The target is a bacterial protein containing a pyridoxamine 5'-phosphate oxidase N-terminal domain. The site is a largely hydrophobic face of its β-sheet, bordered by an exposed strand edge and a leucine-bearing loop.

Target sequence: MATLEMILNEAHTAVLATVDEKGRPHLRWMTPALIGGREGAVFAVTSPGFDKTRQLEKHPEVEWLFQTPLLDTVVMARGKINVLDNPSILAEVLESLGPYMHSFWRLQGEARDLVVLETIIEEAVCYWPLKGRKEVVSGW

Starting design, a 92-residue minibinder: SSRQKEFLKQLLKEVGALSGEEDEAEEIANLDFDSADDLKKLRDFVKKLFKKNGMDVDFGDFDFGDDENPSEFISFIIAVLFFMIYYILRHQ

Computed backbone of the complex, before any changes:
């Protein structure tokens, strides 16, 4: 379904929820990207200090929440996250982010210190809050 | 937008009820979300709710300043409150 692509064309940010060693959710504001040819995954870039990569290796189960600015559509996507040190994928993600990366880059300092977060989506639920409707969209 | 703010007010009341903070949630829901000071109160209250429910929310390194667009901030708050309700109901 192209619902997620539509949301990201309207909105530039999403929420990523990760789980620490005690099972506590940690939510943060992210700038996700979809990359042509890499379907079924959500990408983001972050600094190397993002939640110590060891936590993500132990608890790779994550959830993303995407929404349109007017809340017409909400997607909650569940999957497993990988931390990638791959210059080619990093370049693709940065290109996809375009102008929104400019602010993020200034805060991060240096581009080559950035890492890629790749989330392989396993399950998604679409909500239409104004209509009181939801639809489970599953992939594995 | 006014529809976005209406949803925020509804979510605040629901999360307040689920978190035992009904009185403060009602007070926050009646704020003017176009004021930077009121947005800070909203942010602080949401942080409090997350902590009370065994969660954490990071508003990031982005300091929006006095001229920030409140629509994106309100969208983020709505998103995290929606997640909190989902999480609480799933773990009852």
């Amino acid at each position: 379904m192209a619902t997620l692509e539509m949301i990201l064309n309207e909105a530039h940010t999403a929420v990523l929820a990760t789980v620490d060693e005690k099972g506590r959710p940690h939510l943060r504001w992210m700038t996700p990207a979809l990359i042509g040819g890499r379907e079924g995954a959500v990408f983001a870039v972050t600094s190397p200090g993002f939640d110590k990569t060891r936590q993500l290796e132990k608890h790779p189960e994550v959830e993303w929440l995407f929404q349109t600015p007017l809340l017409d559509t909400v997607v909650m996507a569940r999957g497993k996250i990988n931390v990638l040190d791959n210059p080619s994928i990093l370049a693709e993600v940065l290109e996809s982010l375009g102008p929104y990366m400019h602010s993020f880059w200034r805060l991060q300092g240096e581009a080559r210190d950035l890492v890629v977060l790749e989330t392989i989506i396993e399950e998604a639920v679409c909500y239409w809050p104004l209509k009181g409707r939801k639809e489970v969209v599953s992939g594995w | 937008s006014s529809r976005q703010k209406e949803f925020l007010k509804q979510l605040l009341k629901e999360v307040g009820a689920l978190s035992g903070e009904e009185d403060e949630a009602e007070e926050i829901a009646n704020l003017d979300f176009d004021s930077a000071d009121d947005l800070k109160k909203l942010r602080d209250f949401v942080k409090k709710l997350f902590k009370k429910n065994g969660m954490d929310v990071d508003f990031g390194d982005f300091d929006f300043g006095d001229d920030e667009n409140p629509s994106e901030f309100i969208s983020f708050i709505i998103a995290v409150l929606f997640f909190m309700i989902y999480y609480i109901l799933r773990h009852q």

All structures and outcomes here are computed by structure prediction, and no binding has been measured. Initially, binder helix 4 lies across the sheet, binder strand 1 pairs with the backbone of target P25 and L27, and binder helix 1 meets the target's P69–L71 loop. Each variant is made from, and compared with, the best design so far, called the working design. Swaps always name binder residues.

## Variant 1: positions 7, 56 and 87

Together, F7->Q, D56->E and Y87->M are predicted to be tolerated, leaving the working design unchanged. In helix 1, Q7 trades packing on target L71 and L130 for contact with L70, including a backbone hydrogen bond. In strand 1, E56 keeps the backbone pairing but loses the hydrogen bond to target H26. In helix 4, M87 only grazes target P25, where tyrosine packed. Gains and losses may offset each other.

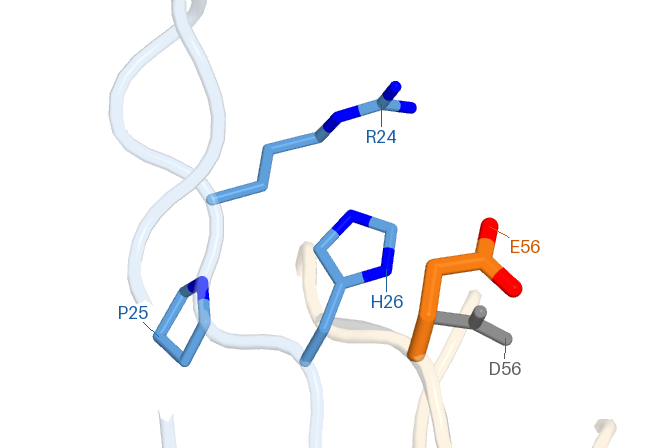
D56->E near target R24, P25 and H26, with the old side chain gray, the new one orange and target residues blue, as in all close-ups. Dashes in these pictures mark polar contacts in a single prediction; the text follows the consensus of the predictions, so the two can differ.

## Variant 2: position 7

F7->V alone ranks about the same and is not kept. The smaller valine still packs on target L71 but misses L130, suggesting that an aromatic ring is dispensable here. Elsewhere, binder R90 gains a salt bridge to target E63, while binder F82 loses contact with target M76.

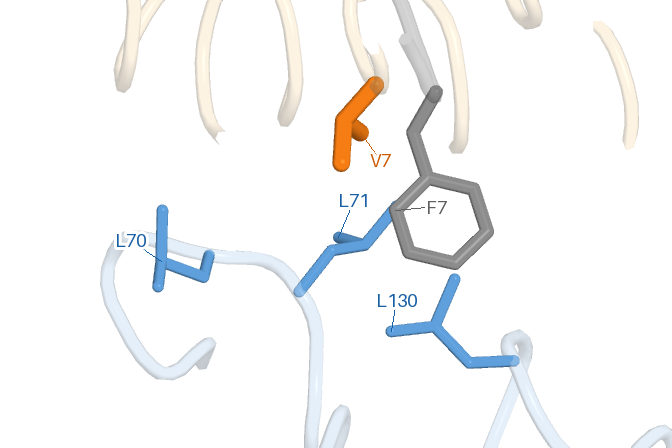
F7->V with target L70, L71 and L130.

## Variant 3: position 90

The predicted effect of R90->Q is neutral, so arginine stays. In helix 4, R90 sits close to the like charge of target R78. Glutamine removes that pairing but finds no lasting partner, which suggests that the repulsion costs little.

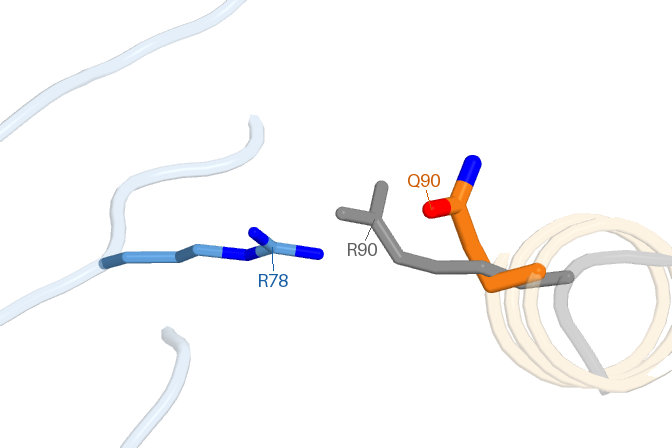
R90->Q beside target R78.

## Variant 4: position 86

With Y86->Q the modelled interaction gets stronger, and this becomes the working design. The helix 4 tyrosine packed on target E63 and M76, whereas glutamine lies against M76 and Y127. Binder R90 forms a salt bridge with E63, and binder F62 packs on target W29. A slimmer polar side chain may suit this border between hydrophobic and charged surface by leaving E63 accessible. The bridge alone is an incomplete explanation, since it also appears in variant 2.

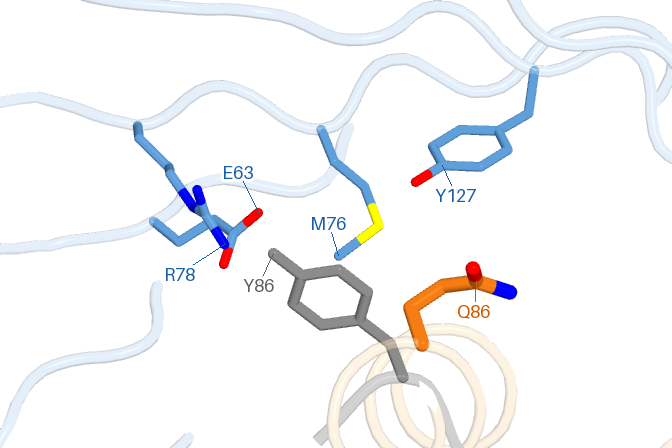
Y86->Q among target E63, M76, R78 and Y127.

## Variant 5: positions 62, 68 and 78

Combining F62->M, E68->W and I78->L leaves the ranking essentially unchanged, and none is retained. In the loop before helix 4, M62 packs on target W29 as phenylalanine did, while W68 gives up a salt bridge to target R106 and gains no stable contact. In helix 4, L78 merely brushes the target loop where isoleucine packed on L71. The lost bridge appears nonessential.

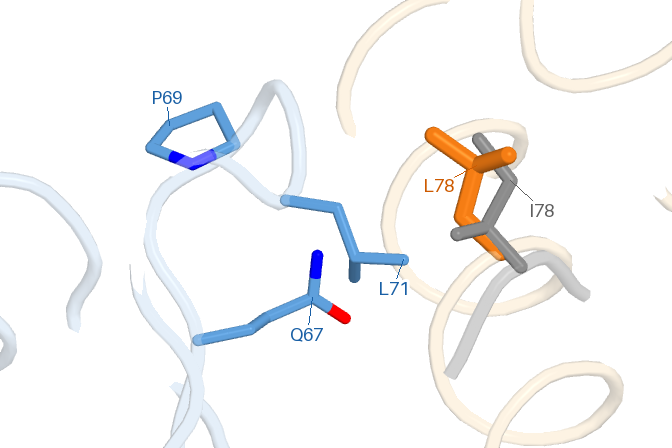
I78->L near target Q67, P69 and L71.

## Variant 6: positions 57 and 72

The pair V57->T and E72->M underperforms in silico and is dropped. In strand 1, threonine replaces valine's packing on target L27 with a hydrogen bond to that residue's backbone. In helix 4, methionine packs on target W29, as glutamate did. Lost hydrophobic contact at L27 could be the cost, but so could the removal of a polar group beside W29.

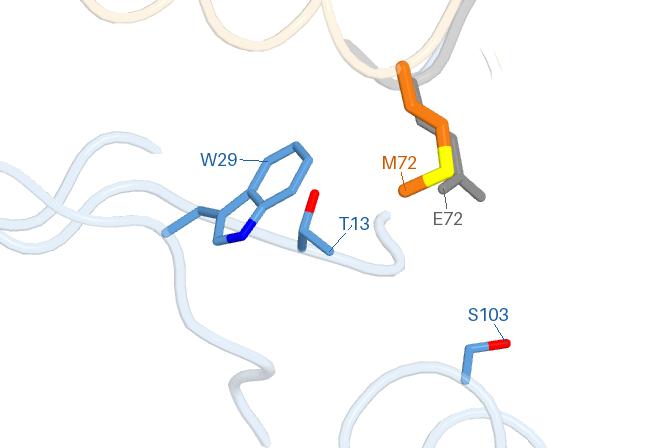
E72->M with target T13, W29 and S103.

## Variant 7: positions 62 and 73

F62->Y with F73->G ranks level with the working design, which stands. The loop tyrosine preserves packing on target W29, as methionine did earlier. Position 73, in helix 4, hardly reaches W29 with either residue, which may explain why a whole ring can go.

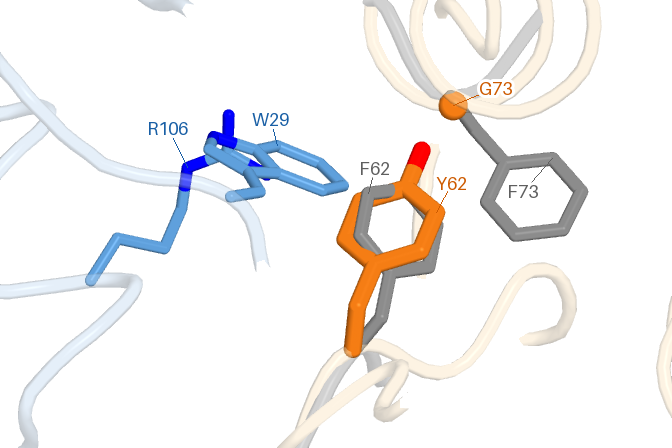
F62->Y and F73->G near target W29 and R106.

## Variant 8: positions 7 and 83

F7->Y plus F83->L is predicted to be severely damaging and is discarded. Y7 retains target L71 and L130 but loses P129. In helix 4, F83 spanned target A17, L27, E63, L65 and M76; leucine keeps L27 and L65 and adds V15, but leaves the rest. Because position 7 has accepted other residues, underfilling this hydrophobic patch is the likelier cause, although neither swap is isolated.

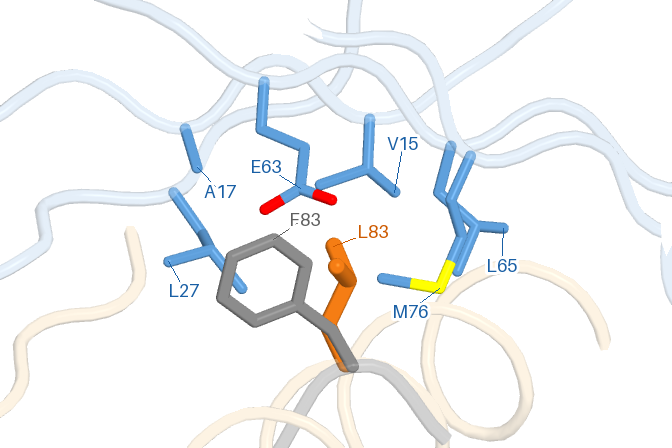
F83->L against target V15, A17, L27, E63, L65 and M76.

## Variant 9: positions 75 and 78

The helix 4 swaps S75->G and I78->L have no clear predicted effect and are not adopted. Glycine loses the hydrogen bond to target Q67, while leucine maintains packing on target L71. New contacts from binder Q4 and F82 to the target loop may compensate.

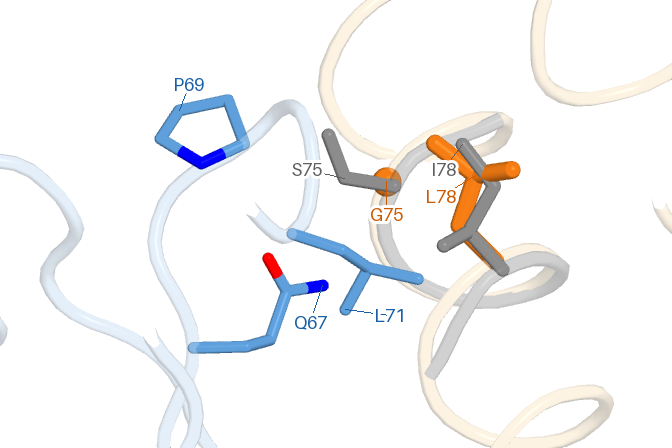
S75->G and I78->L beside target Q67, P69 and L71.

## Variant 10: positions 57 and 86

When V57->L accompanies Q86->N, the modelled interaction gets much weaker, so both are rejected. L57 still packs on target L27. Asparagine, a methylene shorter than glutamine, no longer holds target M76 or Y127, and binder F82 also loses these residues and P129. Insufficient reach at position 86 is plausible, though the bulkier leucine may contribute.

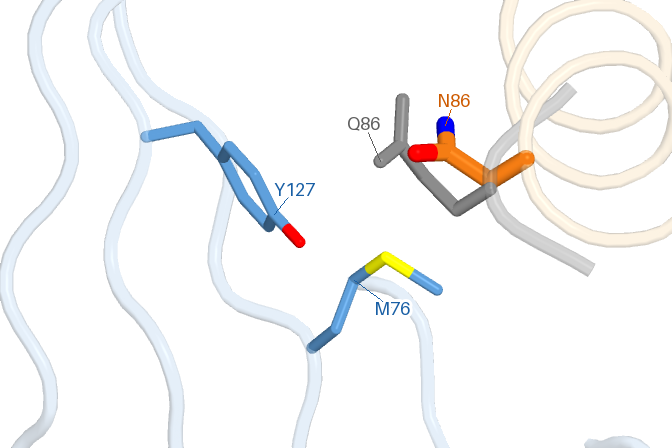
Q86->N with target M76 and Y127.

## Variant 11: position 86

Q86->W ranks worse, and glutamine is retained. Tryptophan packs on target E63, M76 and Y127 and hydrogen-bonds to Y127, yet the salt bridge from binder R90 to E63 disappears. Like the original tyrosine, it may crowd a carboxylate better left to water or a charged partner. Added contact need not improve a design.

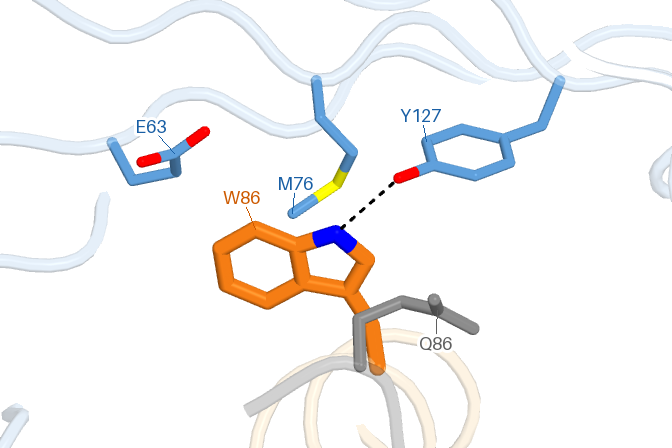
Q86->W among target E63, M76 and Y127.

## Variant 12: positions 56 and 61

D56->S with D61->Q outperforms the working design in silico and replaces it. Serine preserves the strand pairing and the hydrogen bond to target H26, though it no longer packs on that ring. In the following loop, Q61 reaches target L107, where aspartate had no steady partner. Binder E72 also gains a hydrogen bond to target W29. The new contacts or the reduced negative charge could help, and neither swap can be credited alone.

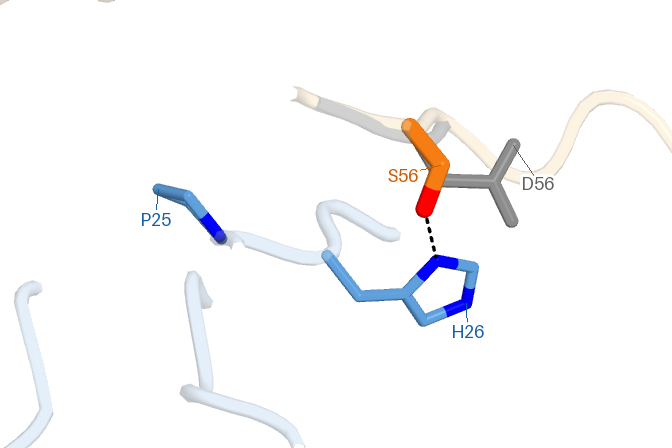
D56->S beside target P25 and H26.

## Variant 13: positions 55 and 76

The predicted effect of M55->L with F76->I is strongly negative, and neither is kept. Just before strand 1, L55 still packs on target P25. In helix 4, F76 covered target V15, R28 and W29, whereas isoleucine reaches only W29; binder E72 also loses its hold on W29. The contacts point toward the missing broad, flat ring, though the methionine swap may share responsibility.

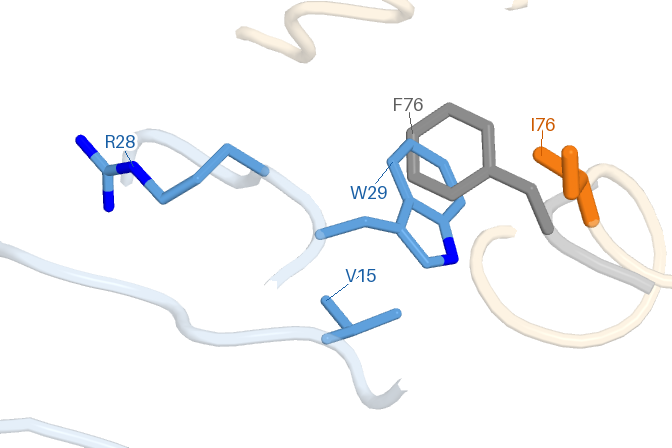
F76->I with target V15, R28 and W29.

## Variant 14: positions 4, 7 and 75

Introducing Q4->R, F7->R and S75->R is predicted to be advantageous, and all are carried forward. In helix 1, R4 packs on target L70, where glutamine had no lasting contact, and R7 keeps L71 while giving up P129 and L130. R75 trades the hydrogen bond to target Q67 for packing on P69. Arginine's long aliphatic stem can cover exposed hydrophobic residues while its charge stays solvated, which may suit this loop. The individual contributions are unresolved.

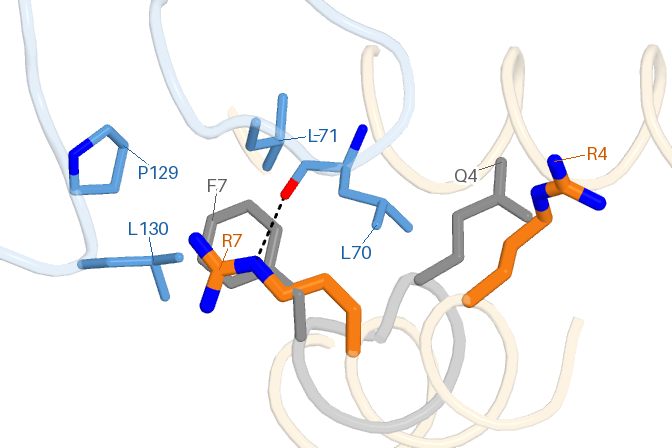
Q4->R and F7->R near target L70, L71, P129 and L130.

## Variant 15: position 79

A79->L weakens the modelled interaction, so alanine stays. This helix 4 residue packs on target Q67, and leucine extends to V15, W29, L65 and V74 as well. However, binder Q61 and E72 lose their hydrogen bonds to W29, and binder R7 exchanges packing on target L71 for a hydrogen bond to its backbone. The added bulk probably shifts how the helix sits on the sheet.

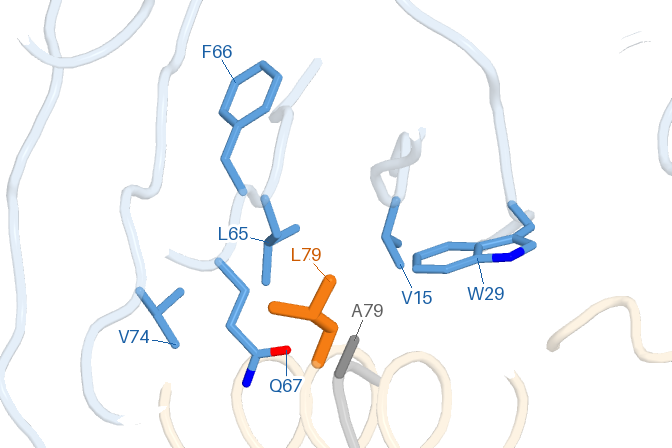
A79->L amid target V15, W29, L65, F66, Q67 and V74.

## Variant 16: positions 82 and 83

F82->K with F83->D ranks far worse and is rejected. The variant cannot be placed on the target with confidence, so its contacts are unknown. In the working design, F82 covers target L71, V74, M76, Y127 and P129, while F83 fills the adjoining patch around L27 and L65. Charges here would presumably sacrifice hydrophobic packing and be costly to bury.

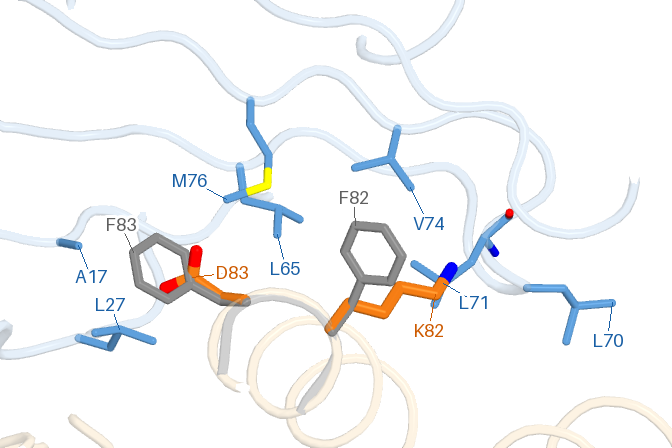
F82->K and F83->D, laid onto the earlier design's pose, with target A17, L27, L65, L70, L71, V74 and M76.

## Variant 17: position 4

R4->M is predicted to be tolerated, without displacing the working design. Methionine packs on target L70 just as arginine does, suggesting that a long side chain suffices here without the charge. Binder Q61 loses its contacts with target W29 and L107 at no evident cost.

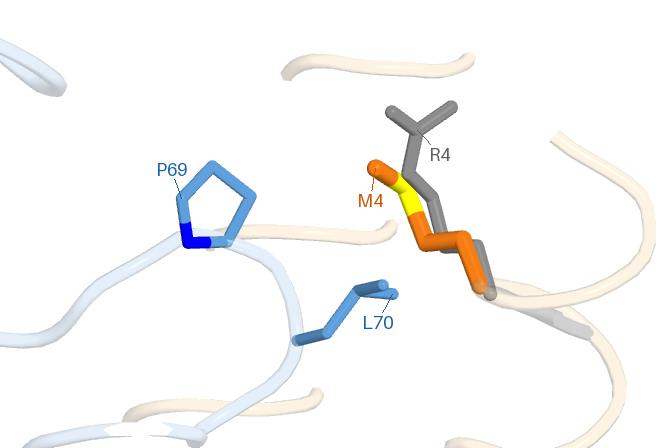
R4->M beside target P69 and L70.

## What the predictions favor

The best design overall is variant 14, which carries Q4->R, F7->R, D56->S, D61->Q, S75->R and Y86->Q. It ranks far better than the start, and its interface is predicted with confidence.

Final sequence: SSRRKERLKQLLKEVGALSGEEDEAEEIANLDFDSADDLKKLRDFVKKLFKKNGMSVDFGQFDFGDDENPSEFIRFIIAVLFFMIQYILRHQ

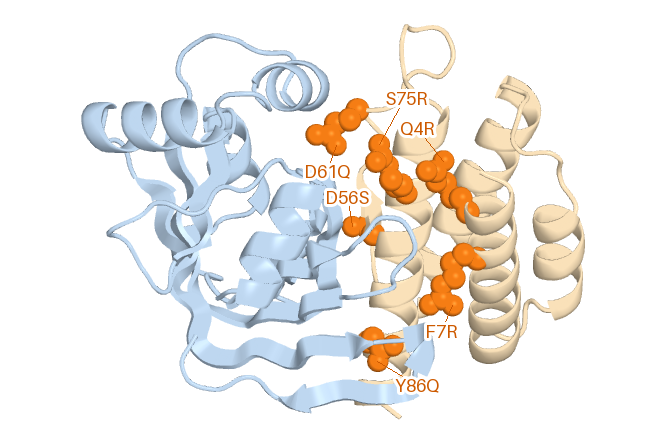
The whole final complex, with the target pale blue, the binder pale orange and side chains that differ from the start as orange spheres.

The predictions favor a hydrophobic helix face on the target's sheet, with binder F76 over V15 and W29, V80 on V15 and L27, F82 on V74, M76 and Y127, and F83 over A17, L27 and L65. Variants that shrink F76 or F83, or put charges at 82 and 83, fare much worse, though each involves paired swaps. Binder position 79 is better with a small alanine than with leucine. At position 86, glutamine appears long enough to reach target M76 and Y127 without crowding E63, and is preferred to aromatic residues and probably to asparagine.

Along the target's strand edge, the favored arrangement keeps backbone pairing through binder positions 56 and 58, a side chain at 56 that hydrogen-bonds to H26, and provisionally valine at 57. Around the target's P69–L71 loop, long side chains at binder positions 4, 7 and 75 work well as a set, although these positions accept varied residues, as do 62 and 73. The main things to avoid are lost aromatic coverage or buried charge at the center, and extra bulk that adds local contacts while disrupting those nearby.